Nanobody substitutions against a Clostridium XRE-family helix-turn-helix domain

The target is the XRE-family HTH domain of a DNA-binding transcriptional regulator from Clostridium.

Target sequence: MINIGKNLKDYREKSNLTQQQVADAIGVSKGAIGHWENNVRSVNLVIIERLAKLYSTSASSLIGDENYKIKTSENVNLLDKIILDLANEGYFQDDKGFEDLDKSHKQILIGALNSHIKKILNK

Starting nanobody, numbered sequentially along the chain: QVQLQESGGGLVQAGGSLRLSCAASGRTFSINAMGWFRQAPGKEREFVAAIHLEFGVTKYVDSVKGRFTISRDNSKNTVYLEMNSLKPEDTAVYYCGASRKWLGNSDSVEEVDYWGQGTQVTVSS

In silico complex, binder last:
């Protein structure tokens, strides 16, 4: 991800907002805004979409089209992949669901869910 | 598509207060920001204050900071401008503006999609 932080800063300044105002608006710390704008930490797609809405632009315009394609590719949901793999192996047929999985497969899905939660919350 | 109705203007002595209201109707789901602008006689329309309707972020022109407060009531699709410590130089026609974009800079006049009719505010010395 090249120069996404500069794009974030440029759009914030064009919107005439301080880092603190943005932080308050989207529910993060001022430090998080600074780390994203200085490329110290990666920013997930959920945060990018909220910033784009705040700055009255699209996510692809905010971070650049090539970076947006990369970011959406990086955010392929592991939970969805595991669900599809299990479905391809014959699970979930005949209205069967999570409760019908054996213990091992339940634990795999729980792990993927926890990973997805951390990813959404940018942890 | 969006109609804006201002109210609350009038004549007040210097140091006094007024509260302006702007009610939005029509296709209000399409607007993201509302704001107040003013035009003194012989001057161009200038930005006063704006508020982001979803995020609640506010912005003010420097000359009104600490004296004016913009707020919103989304249940009524209405924004307010509380004007305190009014000065004769605040005398102007005040216009409500609404936009599909954020209105947070001094050149925001060009970003306004919908204008109200204006309400006169006169501050006597």
């Amino acid at each position: 991800m090249i120069n996404i932080g500069k794009n974030l800063k440029d759009y914030r300044e064009k919107s005439n907002l301080t880092q603190q105002q943005v932080a308050d608006a989207i529910g993060v710390s001022k430090g998080a805004i600074g780390h994203w704008e200085n490329n110290v930490r990666s920013v997930n797609l959920v945060i990018i979409e909220r910033l784009a809405k705040l700055y009255s632009t699209s996510a692809s315009s905010l971070i650049g089209d090539e970076n947006y394609k990369i970011k959406t590719s990086e955010n392929v949901n592991l939970l969805d992949k595991i669900i599809l793999d299990l479905a391809n192996e014959g699970y979930f047929q005949d209205d069967k669901g999570f409760e019908d999985l054996d213990k091992s497969h339940k634990q795999i899905l729980i792990g993927a869910l926890n990973s997805h939660i951390k990813k959404i919350l940018n942890k | 598509q969006v109609q804006l109705q201002e109210s609350g203007g009038g004549l007040v002595q210097a140091g006094g207060s007024l509260r302006l209201s702007c009610a939005a109707s029509g296709r209000t789901f399409s607007i993201n920001a509302m704001g107040w602008f003013r035009q003194a006689p012989g001057k161009e329309r200038e930005f006063v204050a704006a508020i982001h309707l979803e995020f609640g972020v506010t912005k003010y022109v420097d000359s009104v900071k600490g004296r004016f407060t913009i707020s919103r009531d989304n249940s009524k699709n209405t924004v307010y401008l509380e004007m305190n410590s009014l000065k004769p130089e605040d005398t102007a026609v005040y216009y409500c503006g609404a936009s599909r974009k954020w209105l947070g800079n001094s050149d925001s006049v060009e970003e306004v999609d919908y204008w109200g009719q204006g309400t006169q505010v006169t501050v006597s010395s």

All structures and effects described here are computed, and none has been confirmed by experiment.

Mutant 1. The nanobody substitutions Phe55→Gln in CDR2 and Lys101→Arg in CDR3 are together predicted to weaken binding. The first trades an aromatic ring for a polar amide, and the second keeps a positive charge. Neither the starting nanobody nor the mutant has a reliable modelled position on the target, so contacts cannot explain the difference. The start remains the parent sequence.

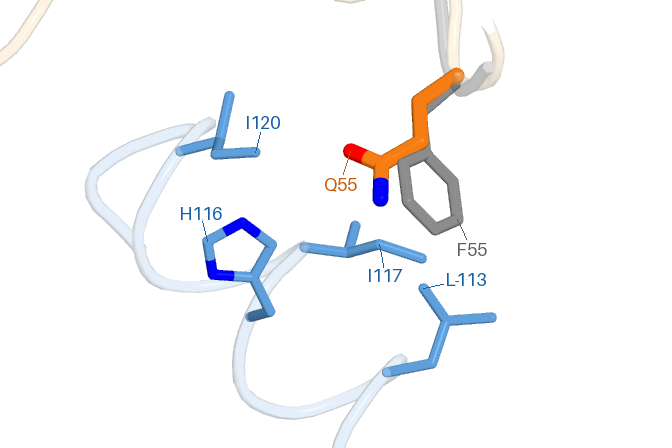
Phe55→Gln near target Leu113, His116, Ile117 and Ile120, with the parent overlaid on the mutant's pose; in the close-ups, old side chains are gray, new ones orange and target residues blue. Here and below, any dashes link polar atoms that lie close in one sampled model; the discussion ignores those that don't recur across predictions.

Mutant 2. With Trp102→Leu and Gly104→Leu in CDR3, the nanobody is predicted to bind more weakly. The loop loses a large ring and a flexible glycine at once. Its placement is uncertain before and after, and neither substitution can be singled out. Both are dropped.

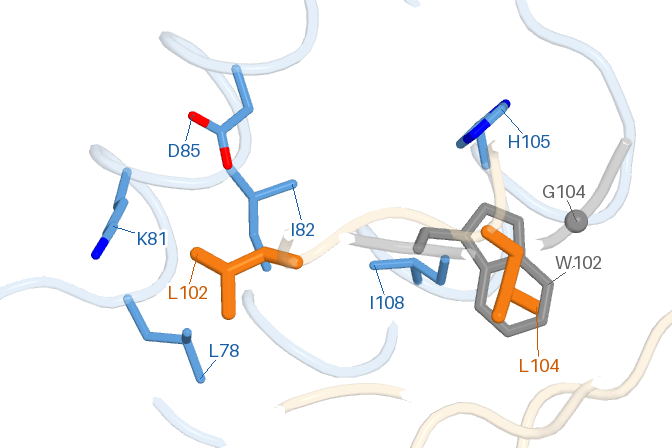
Trp102→Leu and Gly104→Leu near target Leu78, Lys81, Ile82, Asp85, His105 and Ile108, with the parent overlaid on the mutant's pose.

Mutant 3. Val57→Leu in CDR2 is expected to reduce affinity. The side chain stays hydrophobic but grows longer and branches farther from the backbone. With no dependable pose for either sequence, the cause is unclear. Valine stays.

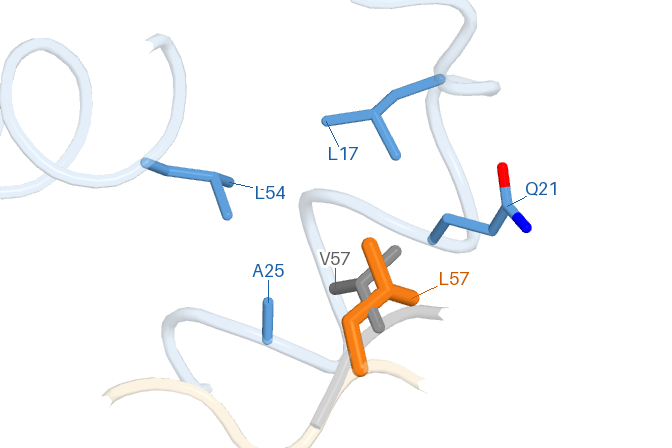
Val57→Leu beside target Leu17, Gln21, Ala25 and Leu54.

Mutant 4. Phe55→Pro is predicted to bind more weakly than the parent sequence. Proline removes the aromatic ring and restricts the CDR2 backbone. Either could matter, but the complex is too uncertain to say, and the substitution is not kept.

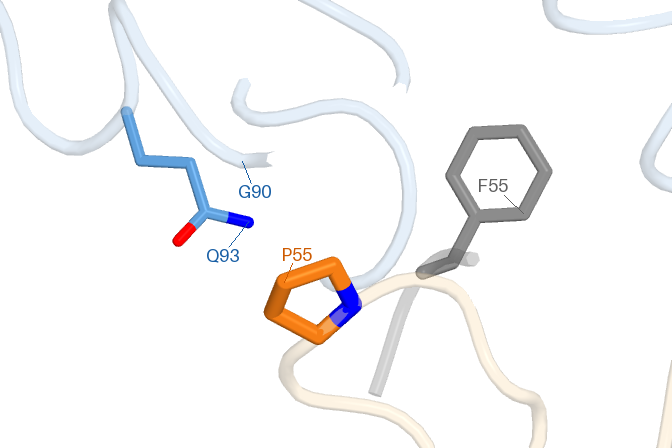
Phe55→Pro near target Gly90 and Gln93, with the parent overlaid on the mutant's pose.

Mutant 5. His52→Trp, which puts a bulkier ring into CDR2, lowers the predicted affinity. Again neither nanobody settles convincingly on the target, leaving no trustworthy contacts to compare. Histidine is retained.

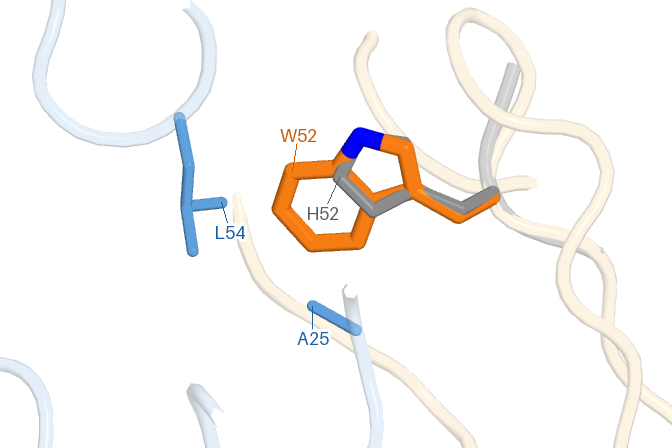
His52→Trp near target Ala25 and Leu54, with the parent overlaid on the mutant's pose.

Mutant 6. Ser108→Ala and Val112→Tyr, both in CDR3, are expected to reduce affinity as a pair. One removes a small hydroxyl-bearing group and the other adds a large phenolic one. The binding mode remains unresolved, so their effects cannot be traced, and the parent sequence is unchanged.

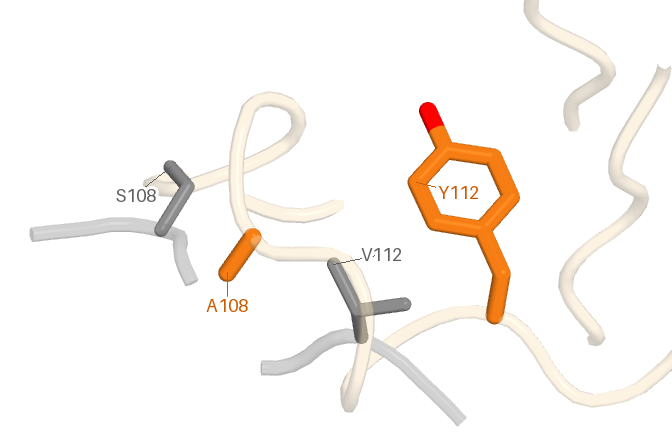
Ser108→Ala and Val112→Tyr, with no target residue near enough to draw.

Mutant 7. Asp107→Asn and Ser108→Ala in CDR3 are together expected to enhance affinity. The nanobody now adopts a pose clear enough to interpret, yet neither new residue makes a consistent contact with the target. Removing a negative charge and a hydroxyl may act indirectly, perhaps through the shape of the loop. Ser108→Ala also appears in mutant 6, but with a different partner, so its own contribution is unknown. Both substitutions enter the parent sequence.

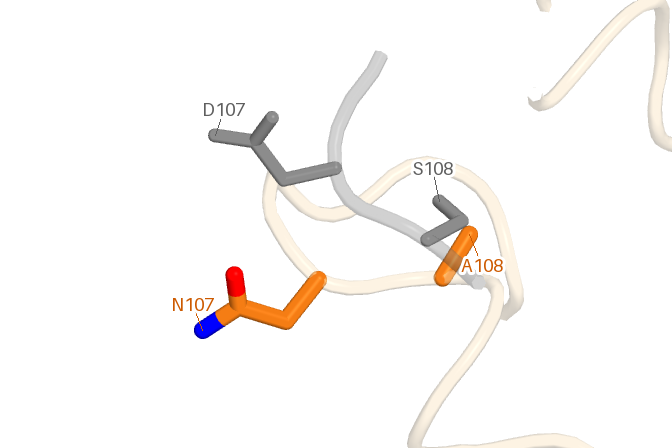
Asp107→Asn and Ser108→Ala, with no target residue within drawing range.

Mutant 8. Combining His52→Glu in CDR2 with Gly104→Ala in CDR3 is predicted to make binding much weaker. In the parent sequence, His52 only grazes target Lys53 and Leu54, while the backbone of Gly104 hydrogen-bonds to target Asn16. The mutant has no reliable pose. Glutamate might suit the lysine but sit poorly against the leucine, and even a methyl group at 104 might disturb the backbone geometry. The two possibilities cannot be separated, and neither substitution is kept.

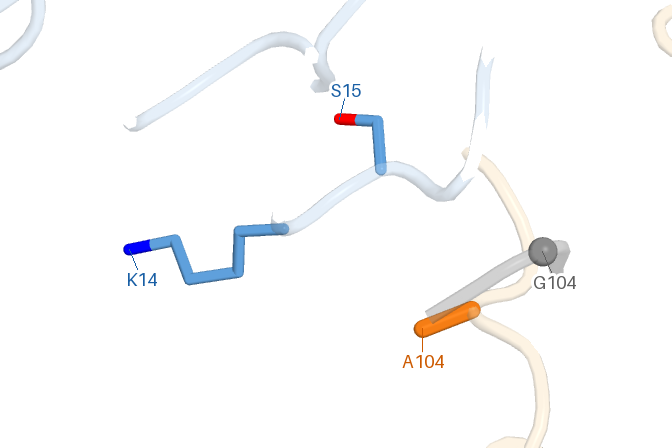
Gly104→Ala beside target Lys14 and Ser15, with the mutant overlaid on the parent's pose.

Mutant 9. With Ser106→Asp in CDR3, the nanobody is predicted to bind more tightly. Ser106 makes only glancing contact with target Asn16, a loop residue, whereas Asp106 forms a hydrogen bond to it. Aspartate reaches farther than serine and its carboxylate is a strong acceptor, which plausibly explains the gain. Asp106 is carried forward.

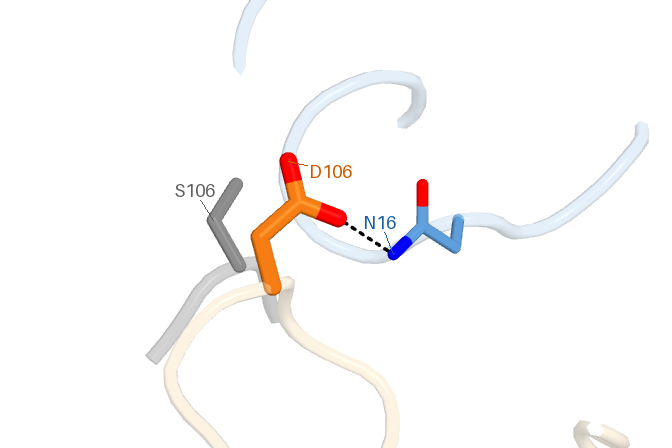
Ser106→Asp beside target Asn16.

Mutant 10. Trp102→Leu with Gly104→Arg is expected to reduce affinity sharply. In the parent sequence, Trp102 rests against target Ser15 and Leu17 and hydrogen-bonds to the Ser15 backbone, while its own backbone bonds to target Ser56. Gly104 supplies its backbone bond to target Asn16. After the substitutions, the nanobody has no well-defined placement. Leucine lacks the indole's broad face and NH donor, and arginine may crowd the loop, but this pair cannot show which matters more. Both are discarded.

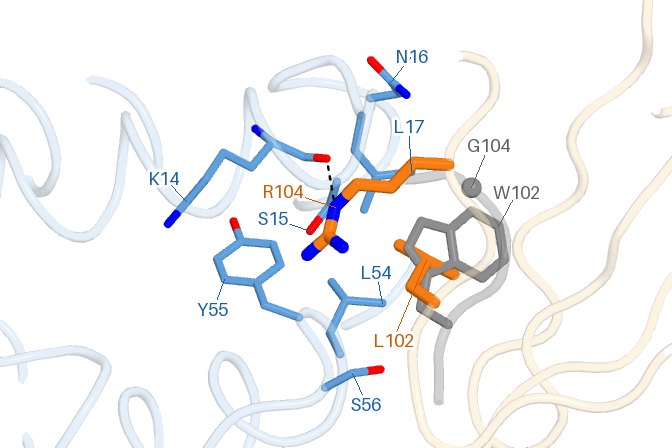
Trp102→Leu and Gly104→Arg among target Lys14, Ser15, Asn16, Leu17, Leu54, Tyr55 and Ser56.

Mutant 11. Val57→Asp is predicted to bind far more weakly. Val57 of the parent sequence nestles against target Leu17, Gln21 and Leu54, a largely nonpolar patch, and with aspartate the pose becomes unreliable. A carboxylate here would probably shed water without finding a compensating charge. The loss with leucine in mutant 3 hints that shape matters as well, although that comparison lacks a dependable structure. Val57 stays.

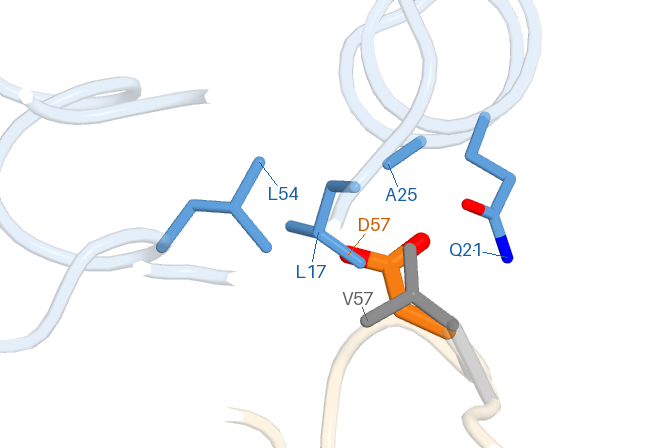
Val57→Asp beside target Leu17, Gln21, Ala25 and Leu54, with the mutant overlaid on the parent's pose.

Mutant 12. His52→Tyr brings a large drop in predicted affinity. Histidine only brushes target Lys53 and Leu54, yet replacing it leaves the complex without a credible pose. Such light contact does not explain so large an effect. The longer tyrosine may not fit, or histidine may help hold CDR2 in shape. The parent sequence stands.

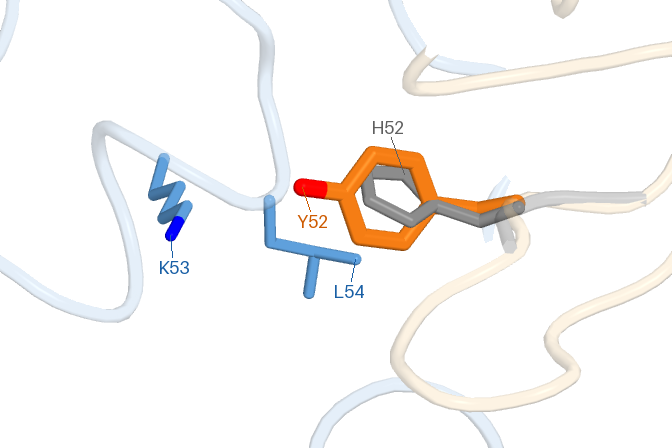
His52→Tyr beside target Lys53 and Leu54, with the mutant overlaid on the parent's pose.

Mutant 13. His52→Trp, now in the parent sequence carrying Asp106, Asn107 and Ala108, is expected to reduce affinity greatly. The slight contact with target Lys53 and Leu54 again gives way to an uncertain pose. Together with mutants 5 and 12, this suggests little room for a larger ring. Size would not account for the glutamate in mutant 8, but Gly104 also changes there. His52 is kept.

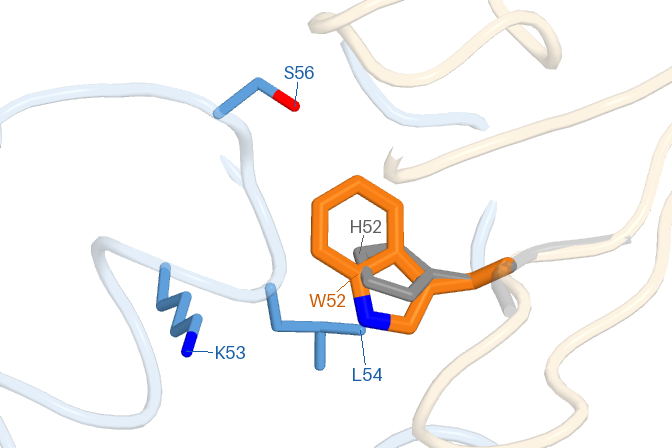
His52→Trp near target Lys53, Leu54 and Ser56, with the mutant overlaid on the parent's pose.

Mutant 14. The mutant carrying Phe55→Asp and Lys101→Arg is predicted to bind much more weakly. In the parent sequence, the Phe55 ring lies on the target's helical residues Ala25, Lys53 and Leu54, and Lys101 leans on target Ser56. The mutant cannot be placed with confidence. Aspartate might pair with Lys53 but could not replace the ring's hydrophobic cover. That is a plausible cause, though the bulkier head of Arg101 may contribute. Neither substitution goes forward.

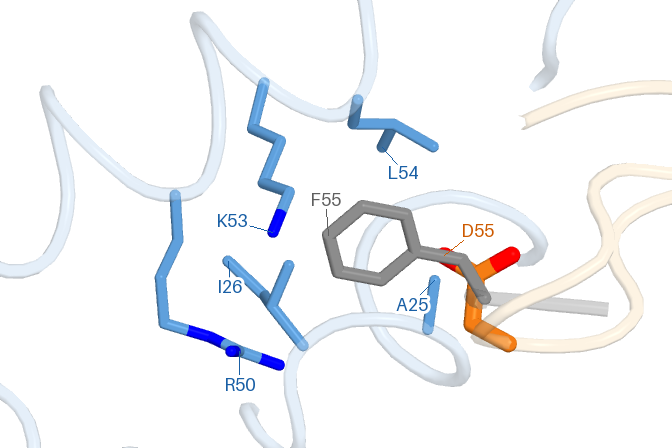
Phe55→Asp near target Ala25, Ile26, Arg50, Lys53 and Leu54, with the mutant overlaid on the parent's pose.

Mutant 15. Lys59→His in CDR2 is expected to enhance affinity. Lys59 simply lies against target Asn16. His59 preserves that packing and adds a hydrogen bond to the Asn16 backbone. The compact imidazole probably presents its polar group more precisely than a long, flexible lysine can. With Gly104 and Asp106, it engages this one target residue from both CDR2 and CDR3. His59 joins the parent sequence.

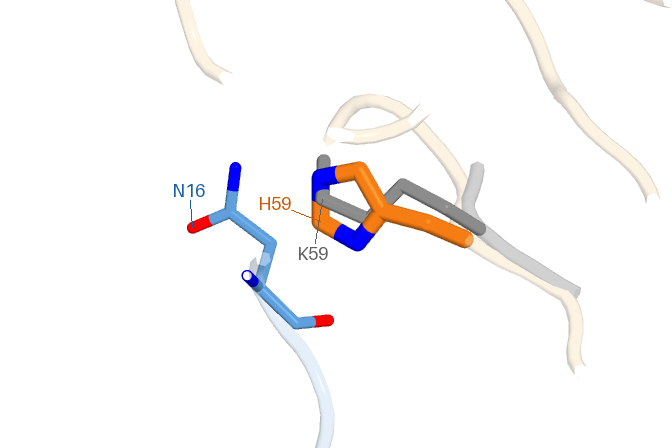
Lys59→His beside target Asn16.

Mutant 16. Trp102→Leu on its own is predicted to bind far more weakly. The tryptophan's packing against target Ser15 and Leu17 and its hydrogen bonds to Ser15 and Ser56 give way to an unresolved pose. Since Gly104 is untouched, losing the indole is enough to do this, and it could also account for mutant 10. Hydrophobicity alone appears insufficient at a site that uses both a flat ring and a hydrogen-bond donor. Trp102 remains.

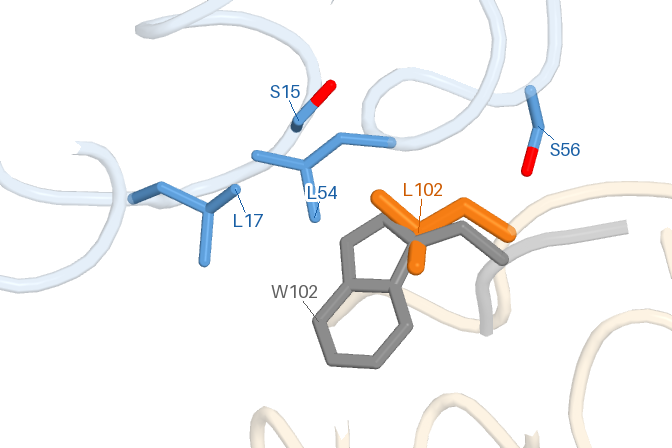
Trp102→Leu among target Ser15, Leu17, Leu54 and Ser56.

Mutant 17. Asp113→Asn in CDR3 leaves the predicted affinity essentially unchanged. Neither aspartate nor asparagine has a persistent contact with the target, consistent with a position outside the interface. Removing a negative charge is therefore not a general route to improvement here. The parent sequence keeps Asp113.

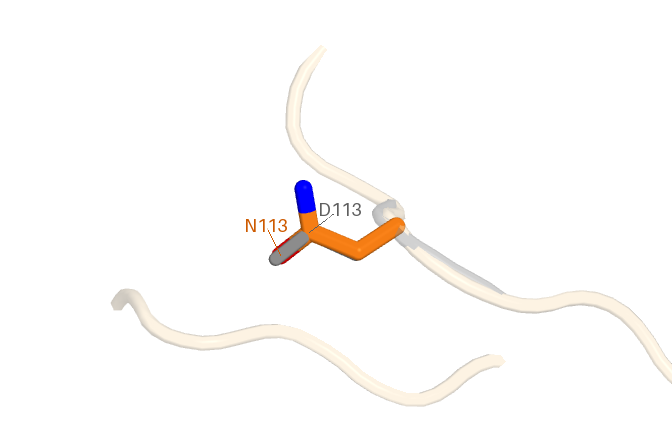
Asp113→Asn, with the parent overlaid on the mutant's pose and no target residue close enough to draw.

Mutant 18. Phe55→Arg and Val57→Ile together are expected to reduce affinity severely. The parent's Phe55 covers target Ala25, Lys53 and Leu54, and its Val57 meets Leu17, Gln21 and Leu54. The mutant has no dependable binding mode. Arginine would bring positive charge close to target Arg50 and Lys53, while isoleucine adds bulk to what may be a snug fit. Neither is tested alone, and both are set aside.

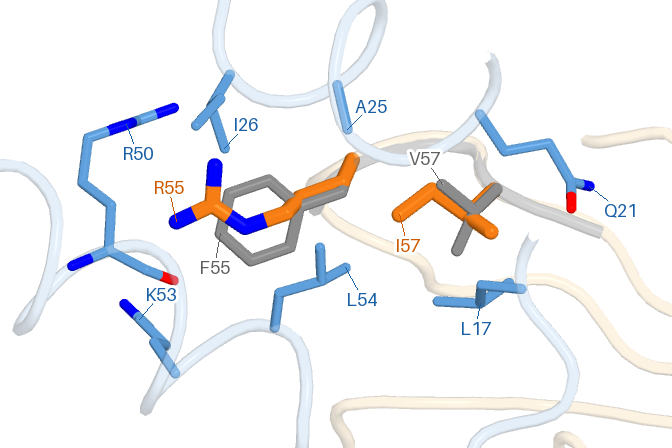
Phe55→Arg and Val57→Ile near target Leu17, Gln21, Ala25, Ile26, Arg50, Lys53 and Leu54, with the mutant overlaid on the parent's pose.

The best design overall is mutant 15, which carries Lys59→His, Ser106→Asp, Asp107→Asn and Ser108→Ala. It is predicted to bind far more tightly than the starting nanobody, although confidence in its modelled interface is only moderate.

Final sequence: QVQLQESGGGLVQAGGSLRLSCAASGRTFSINAMGWFRQAPGKEREFVAAIHLEFGVTHYVDSVKGRFTISRDNSKNTVYLEMNSLKPEDTAVYYCGASRKWLGNDNAVEEVDYWGQGTQVTVSS

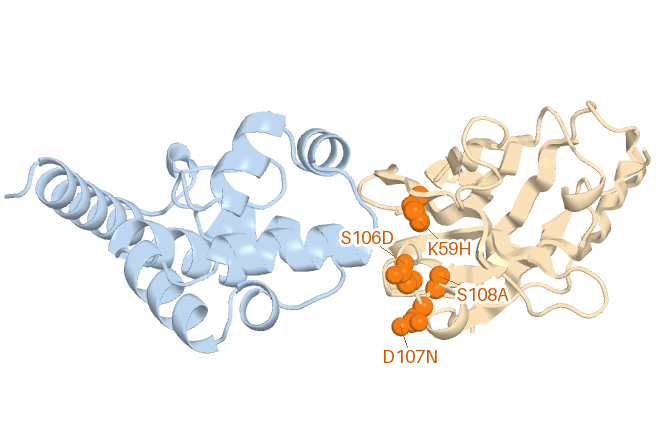
The whole final complex, with the target pale blue, the nanobody pale orange and the side chains that differ from the start shown as orange spheres.

The predictions favor a binder that covers the target's nonpolar patch at Leu17, Ala25 and Leu54 and hydrogen-bonds to the neighboring stretch at Ser15 and Asn16. In CDR2, this means an aromatic Phe55 and a small hydrophobic Val57. Beside them, nanobody Glu54 forms a salt bridge with target Lys53 and the Thr58 backbone bonds to target Gln21, though neither position is varied. In CDR3, Trp102 provides both a broad ring and a donor for the target's Ser15 backbone, with Lys101 resting on target Ser56.

Target Asn16 is where added contacts accompany predicted gains. It favors an acceptor such as Asp106 and a compact polar ring such as His59, alongside the backbone bond from Gly104. Asn107 and Ala108 are favored as a pair, for reasons the contacts do not reveal.

The predictions disfavor a larger ring in place of His52, aspartate or leucine at 57, and leucine at 102. Every mutant that replaces Phe55, Lys101 or Gly104 also fares worse, but apart from Phe55→Pro these all carry a second substitution, so the case for keeping each is less direct.